Scientist: The target is a hemerythrin-like domain-containing protein from Bradyrhizobium.

Target sequence: MIIDLLRREHRNIDLLLTVLERELQLFERGRRPDYEVIRAIISYFKVYPEVYHHPQEDLIFAKLTLRDPDAAATVGDLAREHADGADRLRRFAEAIDGVLADRELPRQEVGRIIRDFIVKERHHMMVEERDFFPAALKALLPQDWTEVASALTDHKDPLFSEAAEETFDALRAHILRLEQEAEAERHQVKL

Starting minibinder: MTRNIRRYLELYAEGGISAPGFQEAQSDARADVENMTDEEFAEYKREFDEEVEEIYRRLEAAQ

Predicted starting complex, target first:
């Protein structure tokens, strides 16, 4: 159940990265992207992966390290990967803030920062799906899964509740609506 | 790192999703990853960050 949830969350994240790619393509061609869409995506990533998704994975990884340290070594340093992702997001957000403040950042450099974020986020999720999730499913015992679930509940953090998950689903749907509106406006202008 | 994966990364870095042949390259790269042995995948993981940085260094030098 938890692994299926994490896989679904990866599909949701990938969808938003695809939206970001479309806006990045406009930006790199010298056209104006919809910065409301881009900033909404940044806001989503500042909260959902960092506060909700990654802590669940970190708890599971701690159990994997105990149960199968060789598999954990093959997966790698998951916490470092998450920290590197947070740093890439910060650089991405700062680059967008700089563009909006009319700072003299080369367009090519801003584009590279965003593309690096997308490529490495997708790579991170692929490694988790190829190595981490199967290893966890193989190595963890039923009691480990119960303890992970209890640890999330014992923190009494509303971000790990069903209400929090529904809130993030709504945020994702909102971003998709914003992109649809941006695309419609772009086509109307060209008529 | 396979030839298909490197080509995907190069096309993406140069022109993003609009690059000619990008979708085929992406599909081919995805298939290569799916077909890797565990040892091949471990090597791919170790190479990934440096290969991406090398691609970007080459693009900057070409400007």
């Amino acid at each position: 159940m938890i692994i299926d949830l994490l896989r679904r969350e990866h599909r949701n994240i990938d969808l938003l990265l695809t939206v970001l790619e479309r806006e990045l393509q406009l930006f790199e061609r010298g056209r104006r992207p919809d910065y409301e869409v881009i900033r909404a995506i940044i806001s989503y990533f500042k909260v959902y992966p960092e506060v909700y998704h990654h802590p669940q994975e970190d708890l599971i990884f701690a159990k994997l390290t105990l149960r199968d340290p060789d598999a954990a070594a093959t997966v790698g340093d998951l916490a470092r990967e998450h920290a590197d992702g947070a740093d890439r997001l910060r650089r991405f957000a700062e680059a967008i803030d700089g563009v909006l403040a009319d700072r003299e950042l080369p367009r090519q450099e801003v584009g590279r920062i965003i593309r690096d974020f997308i490529v490495k986020e997708r790579h991170h999720m692929m490694v988790e799906e190829r190595d981490f999730f199967p290893a966890a499913l193989k190595a963890l015992l039923p009691q480990d899964w119960t303890e992970v679930a209890s640890a999330l509940t014992d923190h009494k953090d509303p971000l790990f509740s069903e209400a929090a998950e529904e809130t993030f689903d709504a945020l994702r749907a909102h971003i998709l609506r914003l992109e649809q509106e941006a695309e419609a406006e772009r086509h109307q202008v060209k008529l | 790192m396979t030839r298909n994966i490197r080509r995907y990364l190069e096309l993406y870095a140069e022109g993003g999703i609009s690059a000619p042949g990008f979708q085929e390259a992406q599909s081919d790269a995805r298939a290569d990853v799916e077909n890797m042995t565990d040892e091949e995948f471990a090597e791919y993981k170790r190479e990934f960050d440096e290969e991406v940085e090398e691609i970007y260094r080459r693009l900057e030098a070409a400007q």

All structures and binding outcomes here come from computation rather than measurement.

If Y12→E/Y56→F is made in the binder, would you call the predicted binding stronger or weaker?

Colleague: Stronger. Binder Y12 hydrogen-bonds to target E21. E12 gives that up and sits near E21's like charge, but forms a salt bridge with target R122. Binder F56 keeps the tyrosine's packing against target R112 and extends it to R115 and D116. Either substitution could explain the gain, and both enter the baseline, the best design so far.

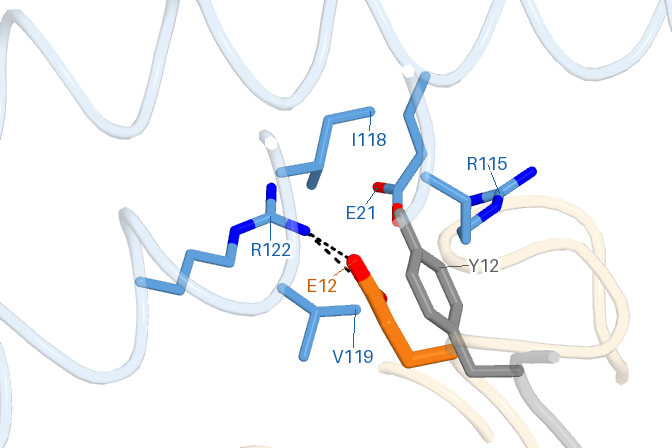
Y12→E beside target E21, R115, V119 and R122, with the old side chain gray, the new one orange and target residues blue. These views use one predicted model apiece and draw its polar contacts as dashes; the description keeps to bonds found in a majority of the models.

Scientist: Does V33→F/E53→W loosen the binder's hold on the target?

Colleague: Yes, the predicted hold is reduced, so the baseline stays. Binder F33 keeps valine's contact with target M126 and its backbone hydrogen bond to R130, but no longer packs against R130. Binder E53 has a salt bridge to target R112, whereas W53 finds no lasting partner. The bridge from binder R30 to target E129 also goes, so lost charge pairs may be the cost.

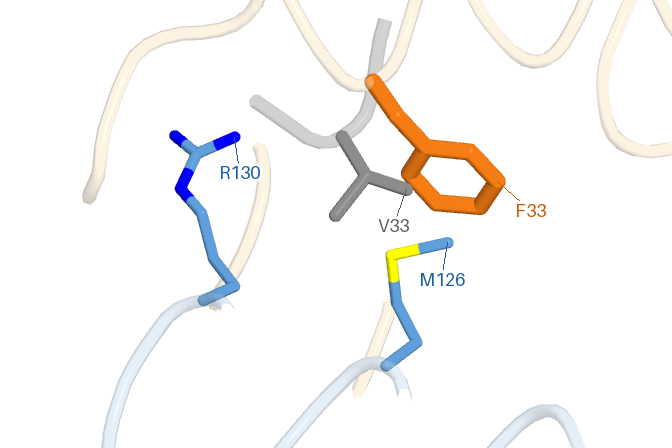
V33→F beside target M126 and R130.

Scientist: How does F22→L/F48→L compare with the baseline in affinity?

Colleague: It is predicted to fall far short. In the baseline, binder F48 lies against target V119 and H123, while binder F22 only grazes target E21 and R122. The variant cannot be placed reliably on the target, so the leucines' contacts are unknown, and this pair alone cannot show which substitution matters.

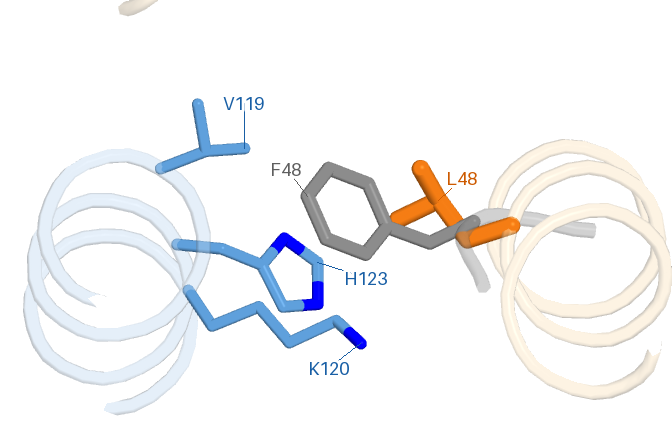
F48→L, with the variant laid onto the earlier design's pose, near target V119, K120 and H123.

Scientist: Does E12→K/E34→R reduce affinity?

Colleague: Yes, predicted affinity drops sharply, and no dependable pose emerges. Binder E12 pairs with target R122 and lies near R115, while binder E34 brushes target R130. Both substitutions would bring positive charge toward arginines, so repulsion is a plausible cause.

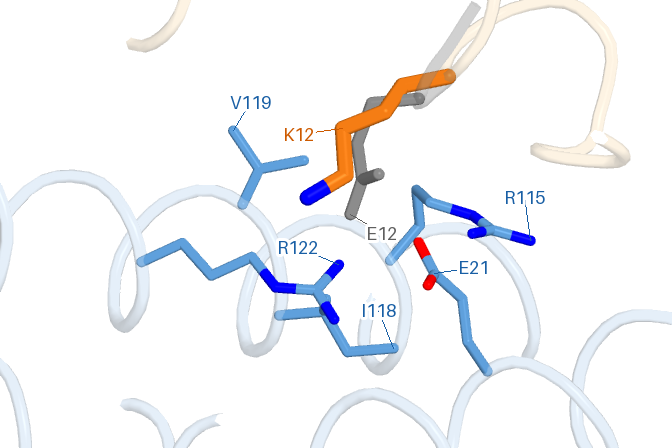
E12→K, with the variant laid onto the earlier design's pose, near target E21, R115 and R122.

Scientist: Is E34→R/E60→D expected to keep, gain or lose binding?

Colleague: It is likely to lose binding. Binder R34, like the glutamate, only skims target R130. The shorter D60 keeps binder E60's salt bridge to target R112 and adds a hydrogen bond to Q108, but stops packing against R112. Binder R30 again loses its bridge to target E129. Either loss might contribute.

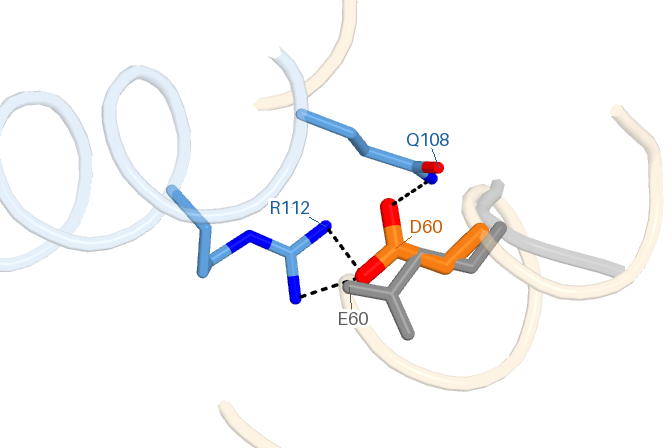
E60→D beside target Q108 and R112.

Scientist: With M36→F/F56→R, would you expect a stronger or weaker binder?

Colleague: Weaker, by prediction. Binder position 36 keeps its backbone hydrogen bond to target R130. Binder F56 spreads across target R112, R115 and D116, but R56 rests only on R112, whose positive charge probably repels it. Binder R30 also switches its salt bridge from target E129 to D14.

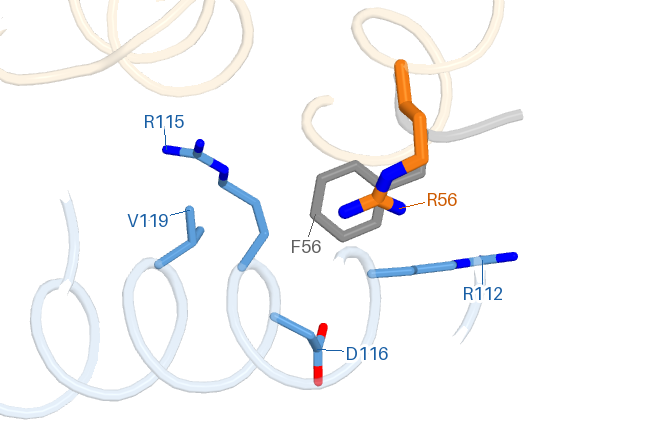
F56→R among target R112, R115, D116 and V119.

Scientist: Does F48→L alone reduce the hold on the target?

Colleague: Yes, the modelled hold is greatly reduced. The binder's phenylalanine sits against target V119 and H123, and with leucine there is no trustworthy pose. Leucine is also hydrophobic, so the ring's size or flat shape seems to matter. This substitution could account for the earlier F22→L/F48→L result by itself.

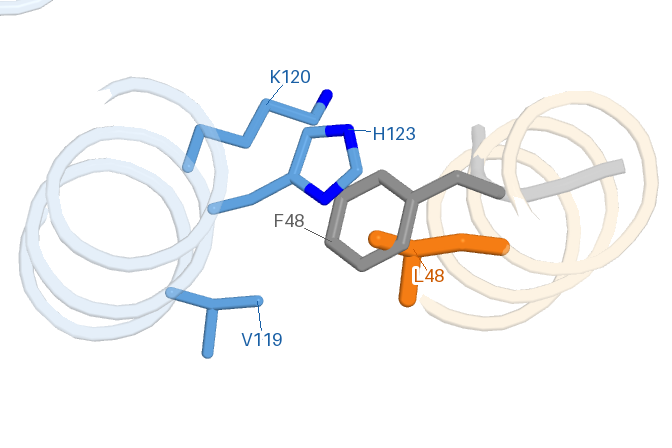
F48→L, with the variant overlaid on the earlier design's pose, beside target V119, K120 and H123.

Scientist: How does the affinity of F22→R/Q26→D compare with the baseline's?

Colleague: It falls far short in the predictions. Binder F22 has only faint contact with target E21 and R122; R22 forms a salt bridge to that glutamate but comes close to the positive R122. Binder D26 loses glutamine's light touch on target D14 and R122, and binder S18 stops packing against target Q25. A further bridge, from binder E53 to target K120, evidently does not compensate.

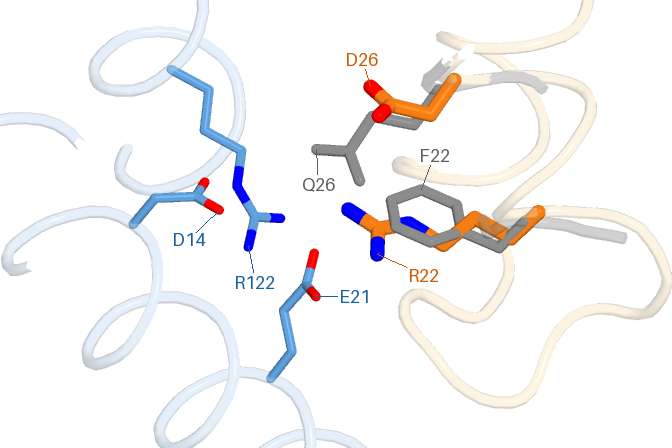
F22→R/Q26→D near target D14, E21 and R122.

Scientist: Does E34→M reduce affinity?

Colleague: No, it raises predicted affinity and joins the baseline. Binder E34 hardly reaches target R130, whereas M34 packs against both E129 and R130. A flexible, uncharged side chain can probably lie along the carbon stretches of these oppositely charged neighbors without repelling either.

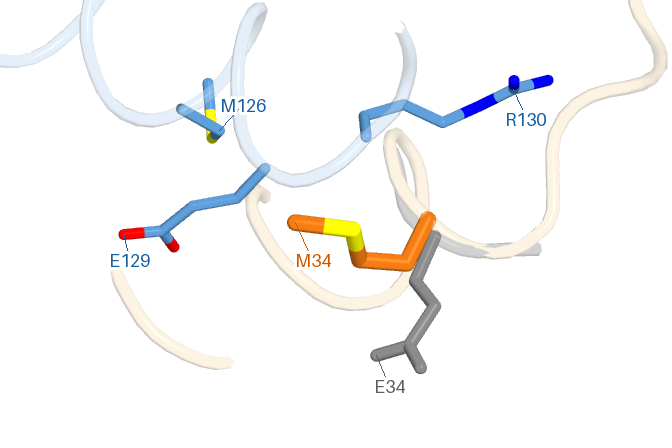
E34→M beside target M126, E129 and R130.

Scientist: Should Q23→R/E47→N keep, gain or lose binding?

Colleague: It is predicted to gain, and both substitutions are carried forward. Neither original residue has a steady target contact, nor does N47, and binder R23 only grazes target D14 and T18. Elsewhere, binder F48 and D49 gain packing against target K120, while binder V52, F56 and Q63 lose contacts with target V119, D116 and Q108, respectively. The contacts do not clearly explain the gain.

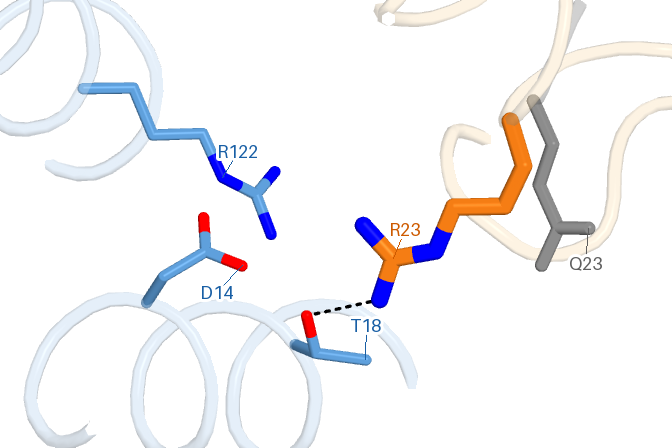
Q23→R near target D14, T18 and R122.

Scientist: If Y44→F is made, is the result a stronger or weaker binder?

Colleague: Far weaker, as computed. Binder Y44 both packs against target H123 and hydrogen-bonds to it. Phenylalanine lacks only the hydroxyl, yet the variant has no reliable placement, which suggests that this hydrogen bond helps anchor the binder.

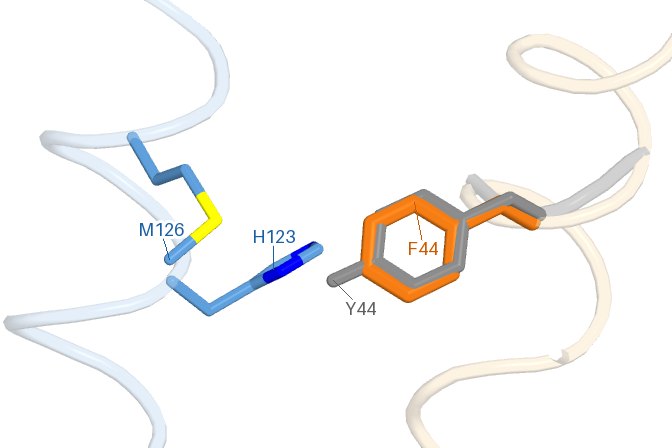
Y44→F beside target H123 and M126.

Scientist: Does G16→R weaken the binder's hold?

Colleague: No, the predicted hold is about the same, and the baseline keeps glycine. This binder loop position trades a glancing contact with target E21 for one with Q25. Other contacts come and go, including a new bridge from binder E53 to target R112, with no clear net benefit.

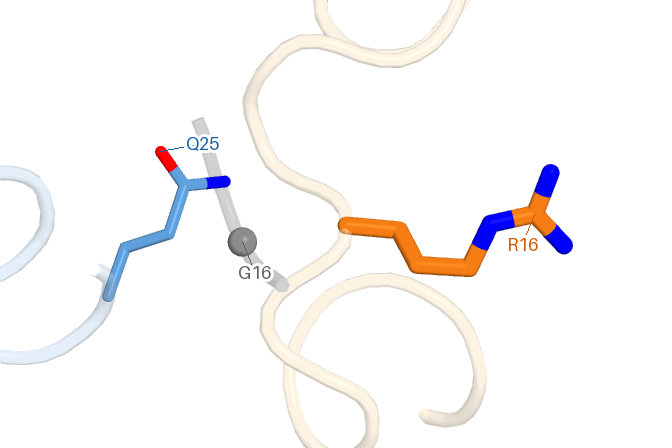
G16→R near target Q25, with the old binder laid onto the new pose.

Scientist: Where does F22→H/Y44→V stand against the baseline in affinity?

Colleague: Far below it in the predictions, and the binder adopts a different pose. Its position 22 moves from the fringe of target E21 and R122 to that of R11. Binder V44 merely brushes target I175, leaving behind tyrosine's hydrogen bond and packing with H123. That fits the Y44→F result, although F22→H may contribute.

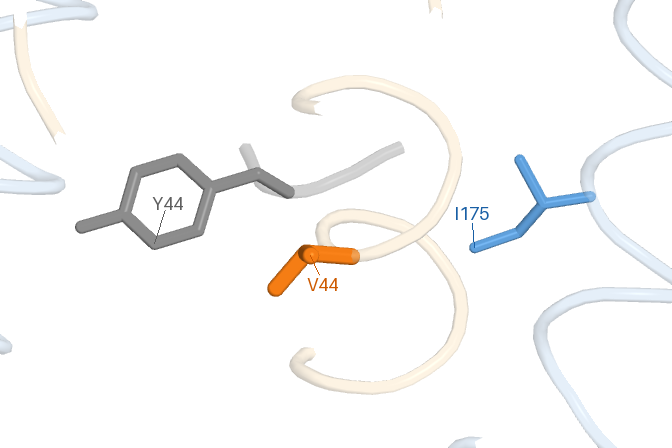
Y44→V near target I175, with the old binder laid onto the new pose.

Scientist: Does Y8→L/M34→D lower affinity?

Colleague: Yes, computed affinity falls steeply, with no convincing pose. Binder Y8 only skims target R122, while binder M34 lies along target E129 and R130. A short, negative aspartate would probably lose that packing and repel E129. Replacing Y8 might also disturb the binder's fold, and the two effects cannot be separated.

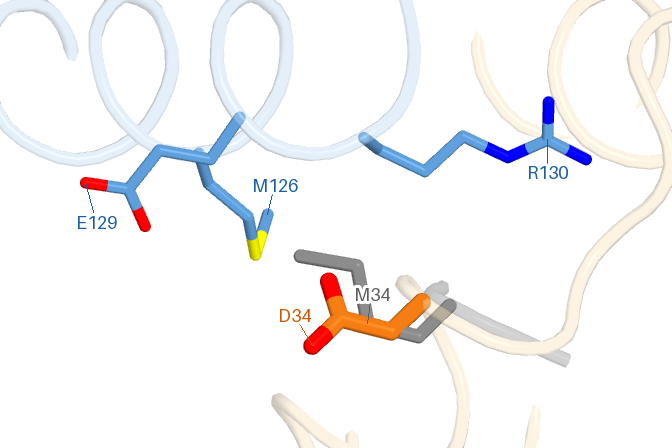
M34→D, with the variant laid onto the earlier design's pose, near target M126, E129 and R130.

Scientist: Is E51→D expected to keep, gain or lose binding?

Colleague: It is expected to keep it, and the baseline is unchanged. Neither glutamate nor aspartate at this binder position makes steady contact with the target, and the charge is preserved, which may be why shortening it matters little.

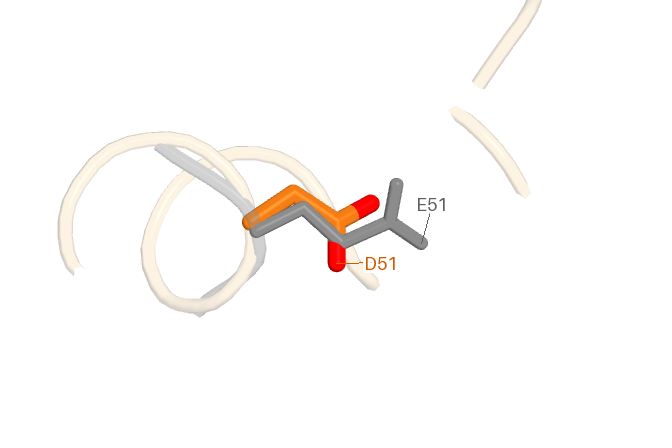
E51→D, with no target residue close enough to be drawn.

Scientist: Which design is best overall?

Colleague: The one carrying Y12→E/Q23→R/E34→M/E47→N/Y56→F. It is predicted to bind far better than the starting design, with a confidently modelled interface.

Final sequence: MTRNIRRYLELEAEGGISAPGFREAQSDARADVMNMTDEEFAEYKRNFDEEVEEIFRRLEAAQ

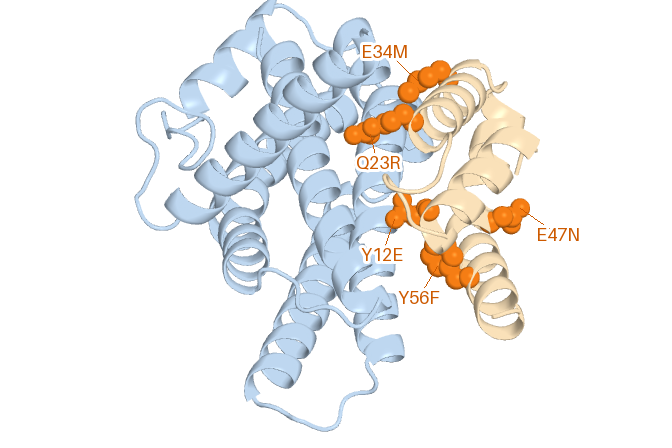
The whole final complex, with the target pale blue, the binder pale orange and the side chains that differ from the start as orange spheres.

Scientist: What does this target want from a binder?

Colleague: The predictions favor two aromatic binder residues against target H123: tyrosine at 44, with its hydroxyl, and phenylalanine at 48, which also covers target V119 and K120. They favor methionine at binder position 34, along target E129 and R130. Single substitutions support all three.

Paired substitutions, which are less conclusive, favor binder E12 opposite target R122, F56 against target R115 and V119, and E60 reaching target R112. Binder R23 and N47 help as a pair, for unclear reasons. The modelled interface also includes salt bridges from binder R30, D38 and K45 to target E129, R130 and D131, respectively, and binder F41 packing against target V127, though none of these is varied.

The predictions argue against shrinking F48 or removing Y44's hydroxyl and, more tentatively, against positive charge near the target's arginines, at binder positions 12, 22, 34 and 56. Added bulk or an extra salt bridge does not ensure better predicted binding, so judge each side chain by all its neighbors and by the contacts it displaces.